Scientist: The target is a YXWGXW repeat-containing protein from Pandoraea sp.: MAAAISLATALFSPVSSAQPQSNVTVMIDRAPPPPVYERMPSPRRGYIWSPGYWRWTGRRHIWVNGQWVRARRGYRYQPPHWVRDGREWRFHPGDWHR

The starting design is an 88-residue minibinder: MIQYLIELANMVIELIEELERLEESGADDDDIELWEQYVYIYSWWLFNYLNAYNPEGSKKLKEEEKKGDVKEFKKALKKLIKELEEEM

Computed backbone of the complex, before any changes:
Amino acid sequence: MAAAISLATALFSPVSSAQPQSNVTVMIDRAPPPPVYERMPSPRRGYIWSPGYWRWTGRRHIWVNGQWVRARRGYRYQPPHWVRDGREWRFHPGDWHR
Amino acid sequence: MIQYLIELANMVIELIEELERLEESGADDDDIELWEQYVYIYSWWLFNYLNAYNPEGSKKLKEEEKKGDVKEFKKALKKLIKELEEEM
């Protein structure tokens, strides 16, 4: 099993998918807001906490809550994040690497 | 932002200290690797957000982490926390 199962919490029928992760780079000319404070939950065997992040909807940033992803032995997890690139900001989806 | 950075730095320190305890106790390799991953993730998360606040400080802290001396990295984290607290 290569990918961790992502769970969405919803008050309504969620439209978010737990499966597809986009590798499309989003690049916009505005900084994400400061992160929402989240404490890391107690560590869970076999899982990695992926911290929350701001997602760009095409019109505004929305906060996506942190979630558990299944640990992959021998890999390091890089959470979703924004990186400044000149005057723009580039979004990197979550990824696993060695 | 400052309070968030302080909380992240403290969490990294706590994760490092737990890793040290696991290593001293001869814990299973899988547990040690899992805690190393936690230290890596939260260090990286700290560097990313610190970079938005203080890019030069983030670069210096990341270079300290790359040296691989956990005790020196922990000292750098404590120094960062003290500096951030003085800015609040």
């Amino acid at each position: 099993m290569a990918a961790a199962i992502s769970l969405a919490t919803a008050l309504f029928s969620p439209v978010s998918s737990a499966q597809p992760q986009s590798n499309v780079t989003v690049m916009i000319d505005r900084a994400p807001p400061p992160p929402v404070y989240e404490r890391m939950p107690s560590p869970r065997r076999g899982y990695i906490w992926s911290p929350g992040y701001w997602r760009w909807t095409g019109r505004r940033h929305i906060w996506v809550n942190g979630q558990w992803v299944r640990a992959r032995r021998g890999y390091r997890y890089q959470p979703p994040h924004w990186v400044r690139d000149g005057r723009e900001w580039r979004f990197h989806p979550g990824d696993w690497h060695r | 932002m400052i309070q968030y950075l302080i909380e992240l730095a403290n969490m990294v320190i706590e994760l490092i200290e737990e890793l040290e305890r696991l290593e001293e106790s001869g814990a299973d390799d899988d547990d040690i690797e899992l805690w190393e991953q936690y230290v890596y993730i939260y260090s990286w998360w700290l560097f990313n957000y610190l970079n938005a606040y203080n890019p030069e400080g983030s670069k210096k802290l990341k270079e300290e982490e790359k040296k691989g001396d956990v005790k020196e990295f922990k000292k750098a984290l404590k120094k960062l926390i003290k500096e951030l607290e003085e800015e609040m």

How does it sit?

Colleague: Every structure and binding outcome here is computed, not measured. The binder's second helix supplies most of the interface. Its Y38 lies against target P43 and I48 and hydrogen-bonds to the backbone of target R44 and Y47. Binder I41, Y42, W44 and W45 cover neighbouring, largely nonpolar surface, and D30 forms a salt bridge with target R73. From the first helix, Y4 and M11 reach target P35, Y37 and M40.

Scientist: Call the best design at each point the parent. Does Y40S in the binder damage the interface?

Colleague: No, binding is predicted to hold. Serine gives up the tyrosine's packing on target R76 and hydrogen bond to target H97. The binder shifts, and its Y4 and Y42 gain hydrogen bonds to the target backbone, which may compensate. A tie leaves the parent unchanged.

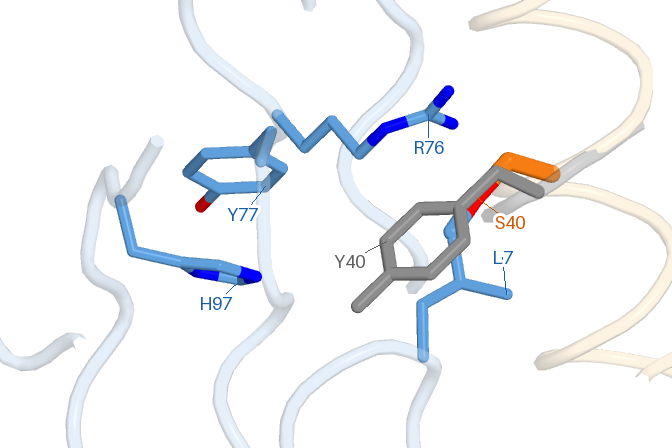
Y40S is shown with the old side chain gray, the new one orange, and target residues including R76, Y77 and H97 blue. Only one of the repeated predictions is pictured each time, with dashes for its possible hydrogen bonds; the discussion ignores those that don't recur across predictions.

Scientist: Tell me plainly whether Q37E, Y38E and Y49F together help or harm.

Colleague: They harm predicted binding badly. No reliable pose emerges, so the new contacts are unknown. Replacing the Y38 ring with a charge beside target P43 and I48 could be costly, but the three mutations can't be separated.

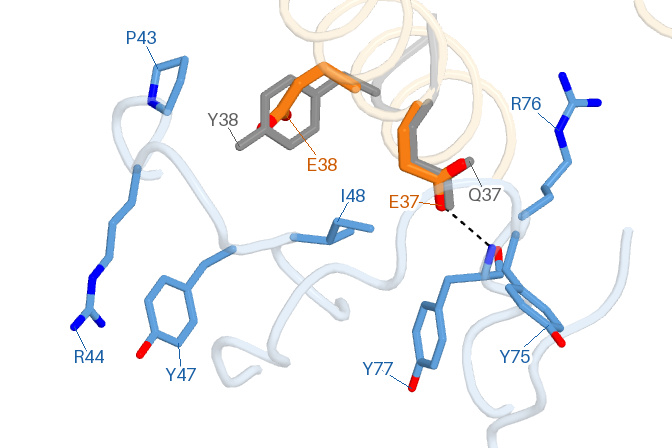
Q37E and Y38E are shown with target P43, Y47, I48 and Y75.

Scientist: Should Q3D with M11L be considered a gain-of-binding variant?

Colleague: No, it is predicted to be neutral, and isn't kept. Binder position 3 has no lasting contact either way, and leucine rests on target M40 as methionine does, one hydrophobic side chain standing in for another.

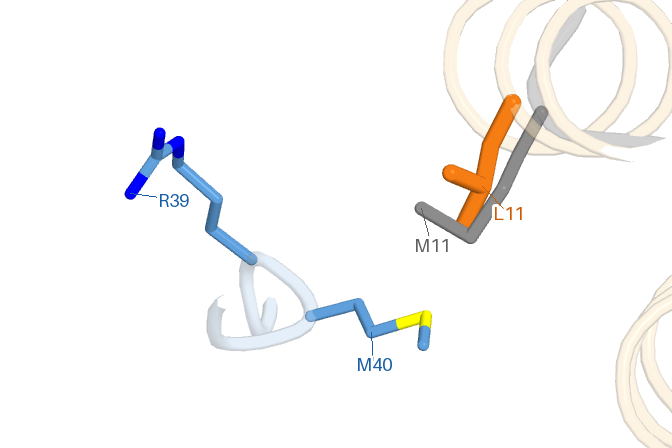
M11L is shown with target R39 and M40.

Scientist: If Y38L, I41W and Y49L were the only differences from the parent, would binding remain the same?

Colleague: No, it would be expected to decrease. The binder can't be placed with confidence. Leucine lacks the Y38 hydroxyl, and tryptophan may crowd target I48 and Y77, where I41 fits, but neither cause is isolated.

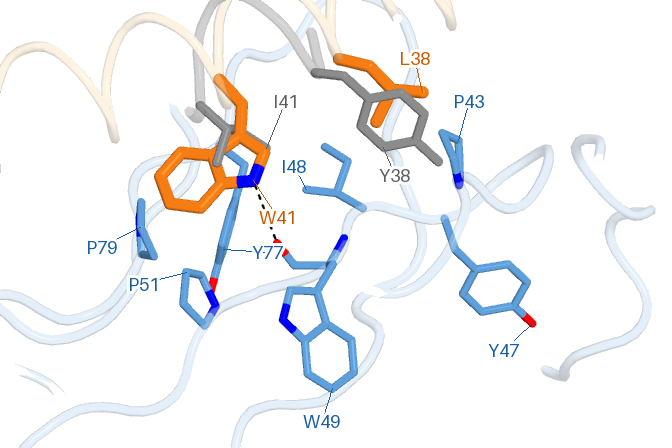
I41W and Y38L are shown with target P43, I48 and Y77.

Scientist: Can you tell me whether E7M, Q37F and Y40W damage the interface?

Colleague: Yes, modelled binding suffers greatly. In the parent, E7 and Q37 only graze the target, while Y40 hydrogen-bonds to target H97. Larger rings at 37 and 40 may fit poorly, though there is no dependable pose to show it.

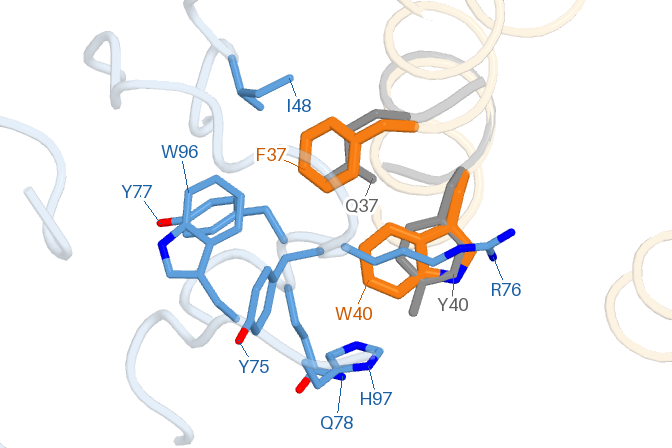
Q37F and Y40W are overlaid on the parent's pose beside target Y75, R76, W96 and H97.

Scientist: Do E33D, Y38M and Y42D help or harm?

Colleague: They harm, by the prediction, and leave the pose uncertain. The binder loses two rings, including Y42, which covers target M40 and W49. Aspartate probably suits that nonpolar patch poorly, but any of the three could contribute.

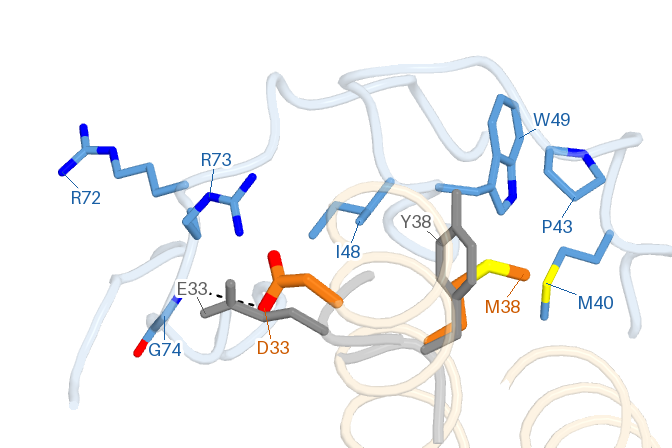
Y38M and E33D are shown with target P43, I48, R73 and G74.

Scientist: Does the variant with M1T, Q3S and I41W gain binding?

Colleague: No, it is predicted to lose a great deal. In the parent, M1 touches target P34 and I41 sits on target I48 and Y77; the variant has no trustworthy pose. I41W is now common to two losses, hinting at too much bulk without proving it.

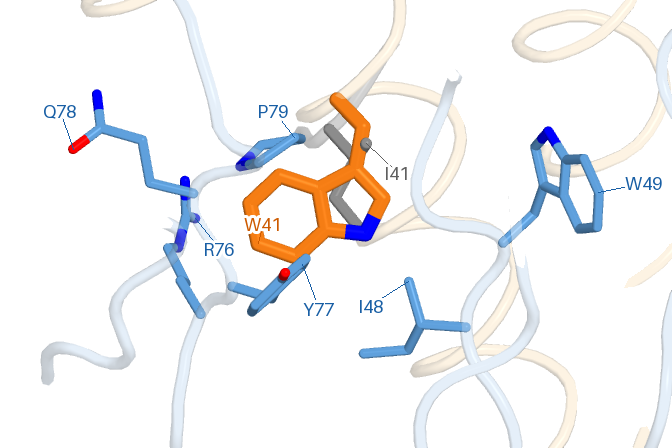
I41W is shown with target I48, W49, Y77 and P79.

Scientist: With only W35I and I41V changed, would binding stay the same?

Colleague: No, it would be expected to increase, and this becomes the parent. Binder position 35 lets go of target P43, while V41 keeps target I48 and Y77 and adds P51. Binder Y4 and Y42 gain hydrogen bonds to the backbone of target E38 and P41. Smaller side chains may let the helices settle, though neither mutation can take sole credit.

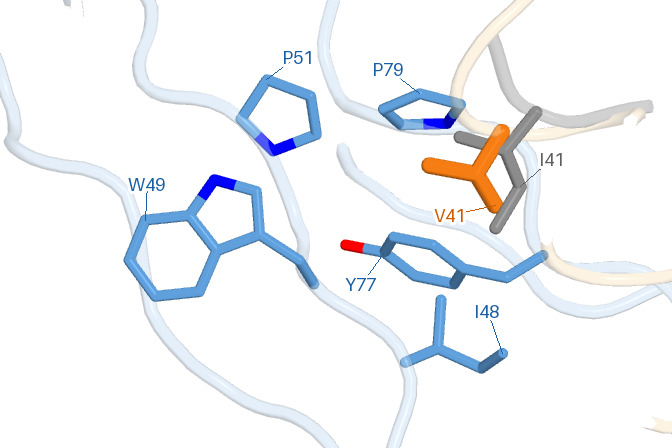
I41V is shown with target I48, P51 and Y77.

Scientist: Do E33N, V41L and E65D damage the interface?

Colleague: No, they benefit predicted binding, and all three carry forward. N33 keeps the glutamate's contacts with target R73 and G74. L41 stays on target I48 and trades P51 and Y77 for W49 and P79, while D65 loses a salt bridge to target R76. Binder L15 also reaches target P43, so better packing may outweigh the lost charge pair.

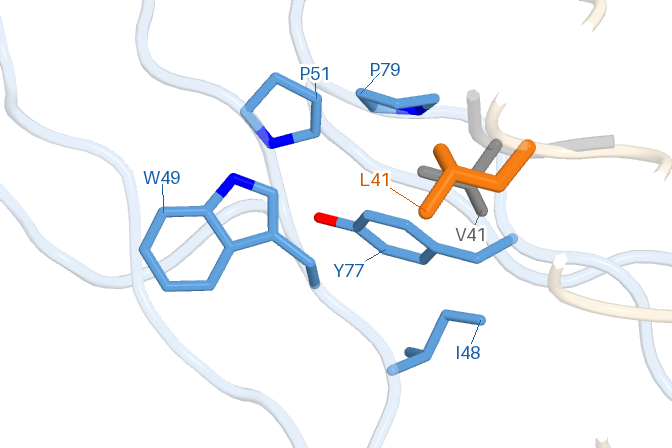
V41L is shown with target I48, W49, P51, Y77 and P79.

Scientist: Plainly, does I35F help or harm?

Colleague: It harms computed binding severely. In this parent I35 does touch target P43; phenylalanine doesn't, and binder L15 loses that proline too. Binder Y40 also drops its hydrogen bond to target H97. Shape may matter more than size, since the original tryptophan can reach the proline.

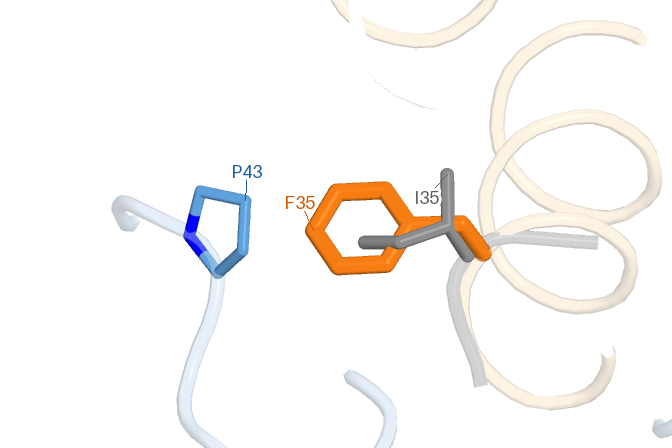
I35F is shown with target P43.

Scientist: Should Y49V count as a gain-of-binding variant?

Colleague: Yes, it gains in the prediction and becomes the parent. Tyrosine contacts target P35 and Y37 and hydrogen-bonds to the backbone of target V36; valine keeps only P35. However, binder L41, Y42 and W45 pick up target Y77, M40 and P35, respectively, as some other contacts lapse. The smaller residue may let its neighbours seat better.

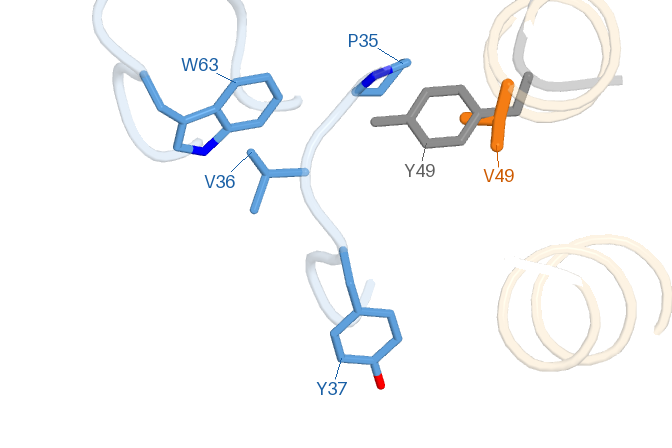
Y49V is shown with target P35, V36 and Y37.

Scientist: Would binding remain the same with Q37D, Y38H and S58A?

Colleague: No, it would be expected to fall sharply. D37 loses glutamine's backbone hydrogen bond to target R72 and packing on target Y75. H38 still meets target P43 and I48 but makes neither of tyrosine's hydrogen bonds, and the binder shifts. Position 58 stays off the target, making the other two likelier causes.

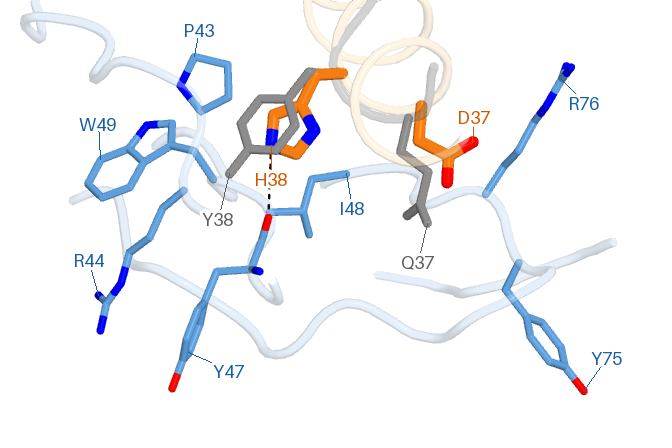
Y38H and Q37D are shown with target R44, Y47, I48 and Y75.

Scientist: Does L15I damage the interface?

Colleague: Yes, predicted binding suffers. The side chain moves from target P43 to M40, and binder Y4 and E7 lose their hydrogen bonds to the target. Branching nearer the backbone may reposition the first helix.

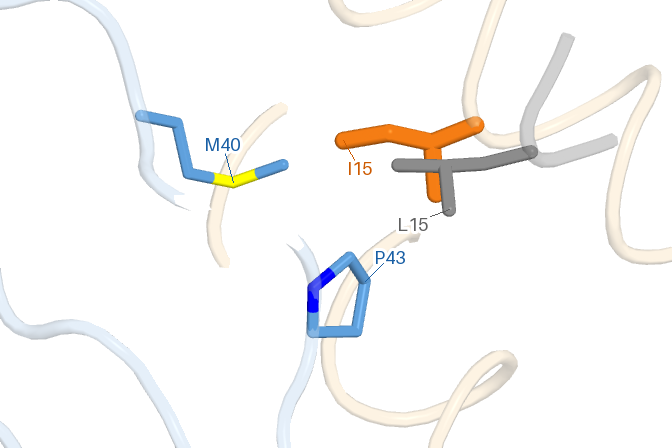
L15I is shown with target M40 and P43.

Scientist: Does A52V help or harm?

Colleague: Neither, really, in the prediction, so the parent stands. Both side chains merely brush target P35, and binder V49 loses its contact there without evident cost.

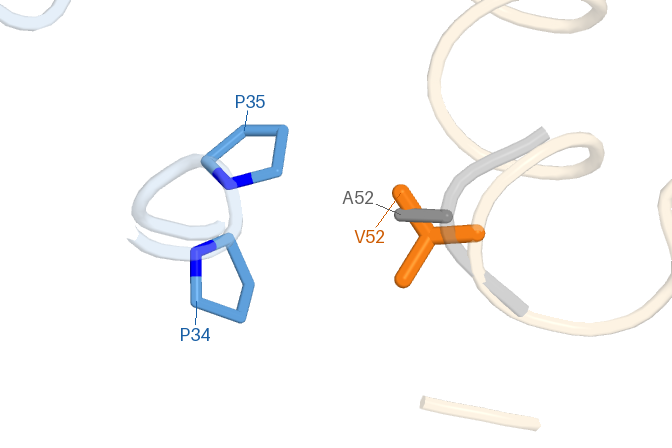
A52V is shown with target P34 and P35.

Scientist: Is the combination of N33E, Y38W and L41N a gain?

Colleague: No, it is a large predicted loss. E33 preserves the contacts of N33. W38 keeps the backbone hydrogen bond to target Y47 but not R44. N41 bonds to the backbone of target W49 but leaves target Y77 and P79. A polar group in that hydrophobic spot and a bulkier ring at 38 may both contribute.

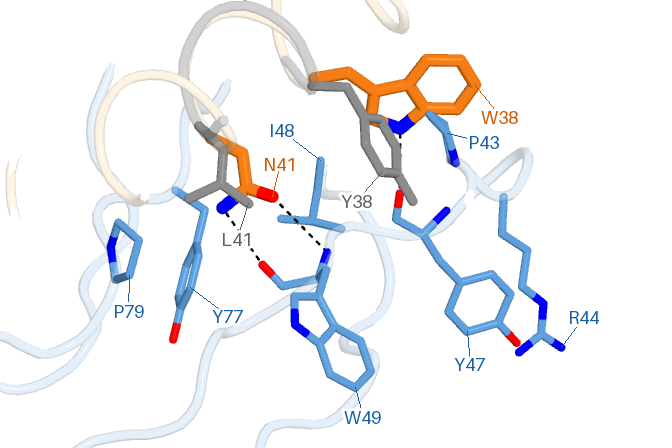
Y38W and L41N are shown with target R44, Y47, I48, W49 and P79.

Scientist: If E7K were the only difference, would binding be unchanged?

Colleague: No, modelled binding decreases. Glutamate hydrogen-bonds to target Y37, whereas lysine, which cannot accept such a bond, just lies against it. Binder Y4 loses target E38 and L15 loses target P43, suggesting a disturbance along the first helix.

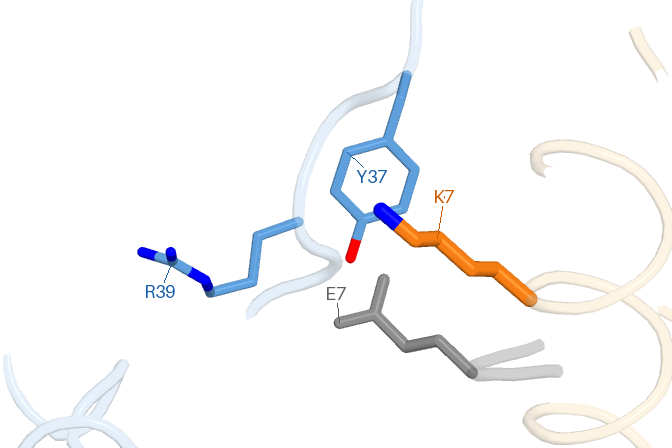
E7K is shown with target Y37 and R39.

Scientist: Would you say D29E damages the interface?

Colleague: No, binding is expected to hold, and the parent stays. The longer glutamate forms a salt bridge with target R73, which aspartate hardly reaches. It may add little because water competes for such charges.

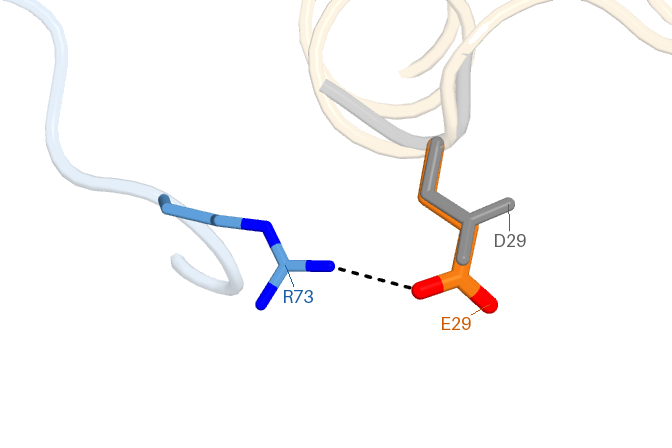
D29E is shown with target R73.

Scientist: And does D29E with Y38H help or harm?

Colleague: It harms predicted binding greatly. H38 retains only target I48, losing both backbone hydrogen bonds, and E29 makes no lasting contact. Since D29E alone is neutral, Y38H is the likely cause; histidine is probably too short to bond where tyrosine does.

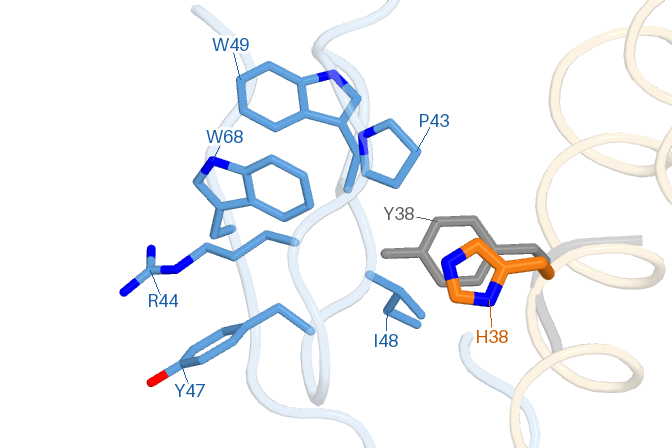
Y38H is shown with target P43, R44, Y47 and I48.

Scientist: Should N48R with A52V be considered a gain-of-binding variant?

Colleague: Yes, it gains predicted binding, and both mutations are kept. N48 only skims target P35, whereas the long arginine lies against target H81 and hydrogen-bonds to the backbone of target W82. V52 remains marginal and is neutral alone, so N48R probably drives the gain, despite a few lost contacts, including binder E7's bond to target Y37.

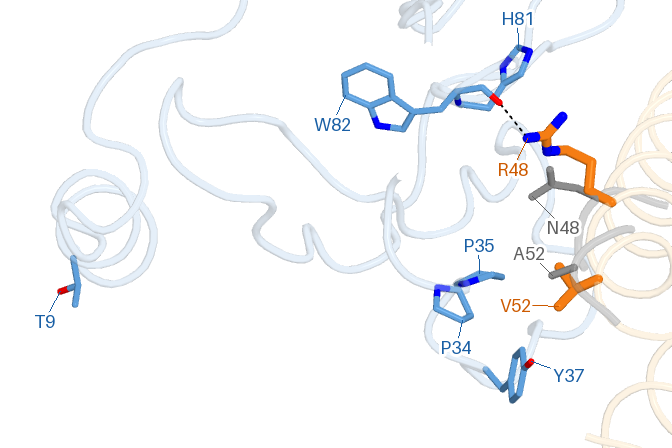
N48R and A52V are shown with target P35, Y37, H81 and W82.

Scientist: Which design is best overall?

Colleague: That one, carrying E33N, W35I, I41L, N48R, Y49V, A52V and E65D. It is predicted to bind far better than the start, with a confidently modelled interface: MIQYLIELANMVIELIEELERLEESGADDDDINLIEQYVYLYSWWLFRVLNVYNPEGSKKLKEEDKKGDVKEFKKALKKLIKELEEEM

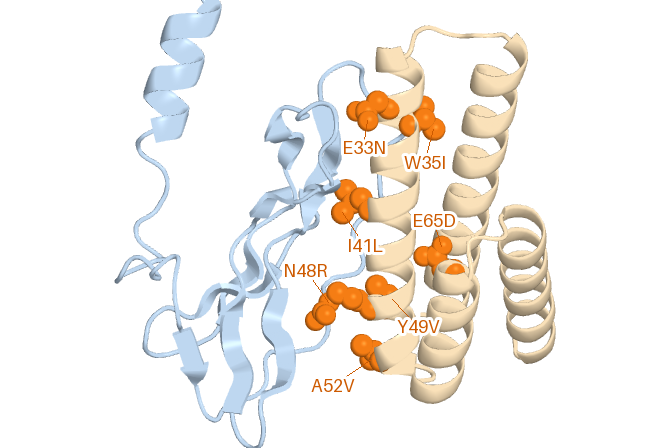
The final complex is shown with the target pale blue, the binder pale orange, and side chains that differ from the start as orange spheres.

Scientist: So what does this target want from a binder?

Colleague: The predictions favor a helix that covers the target's prolines and hydrophobic residues while hydrogen-bonding to its backbone. Tyrosine at binder position 38 does both, around target P43, R44, Y47 and I48. Every variant replacing it fares worse, although each carries other mutations too. Position 41 suits a medium aliphatic residue such as leucine against target I48 and P79, with binder Y42, W44 and W45 providing aromatic cover nearby.

Around that core, they favor binder L15 and I35 on target P43, a small valine at 49, and arginine at 48 reaching target H81 and W82. The amides of binder N33 and Q37 bond to the target backbone between R72 and Y75, while position 40 tolerates serine.

They disfavor phenylalanine at binder position 35, isoleucine at 15 and lysine at 7, and, less certainly, tryptophan or asparagine at 41. An extra salt bridge to target R73 brings no predicted benefit, so close packing and backbone hydrogen bonds look like the better priorities.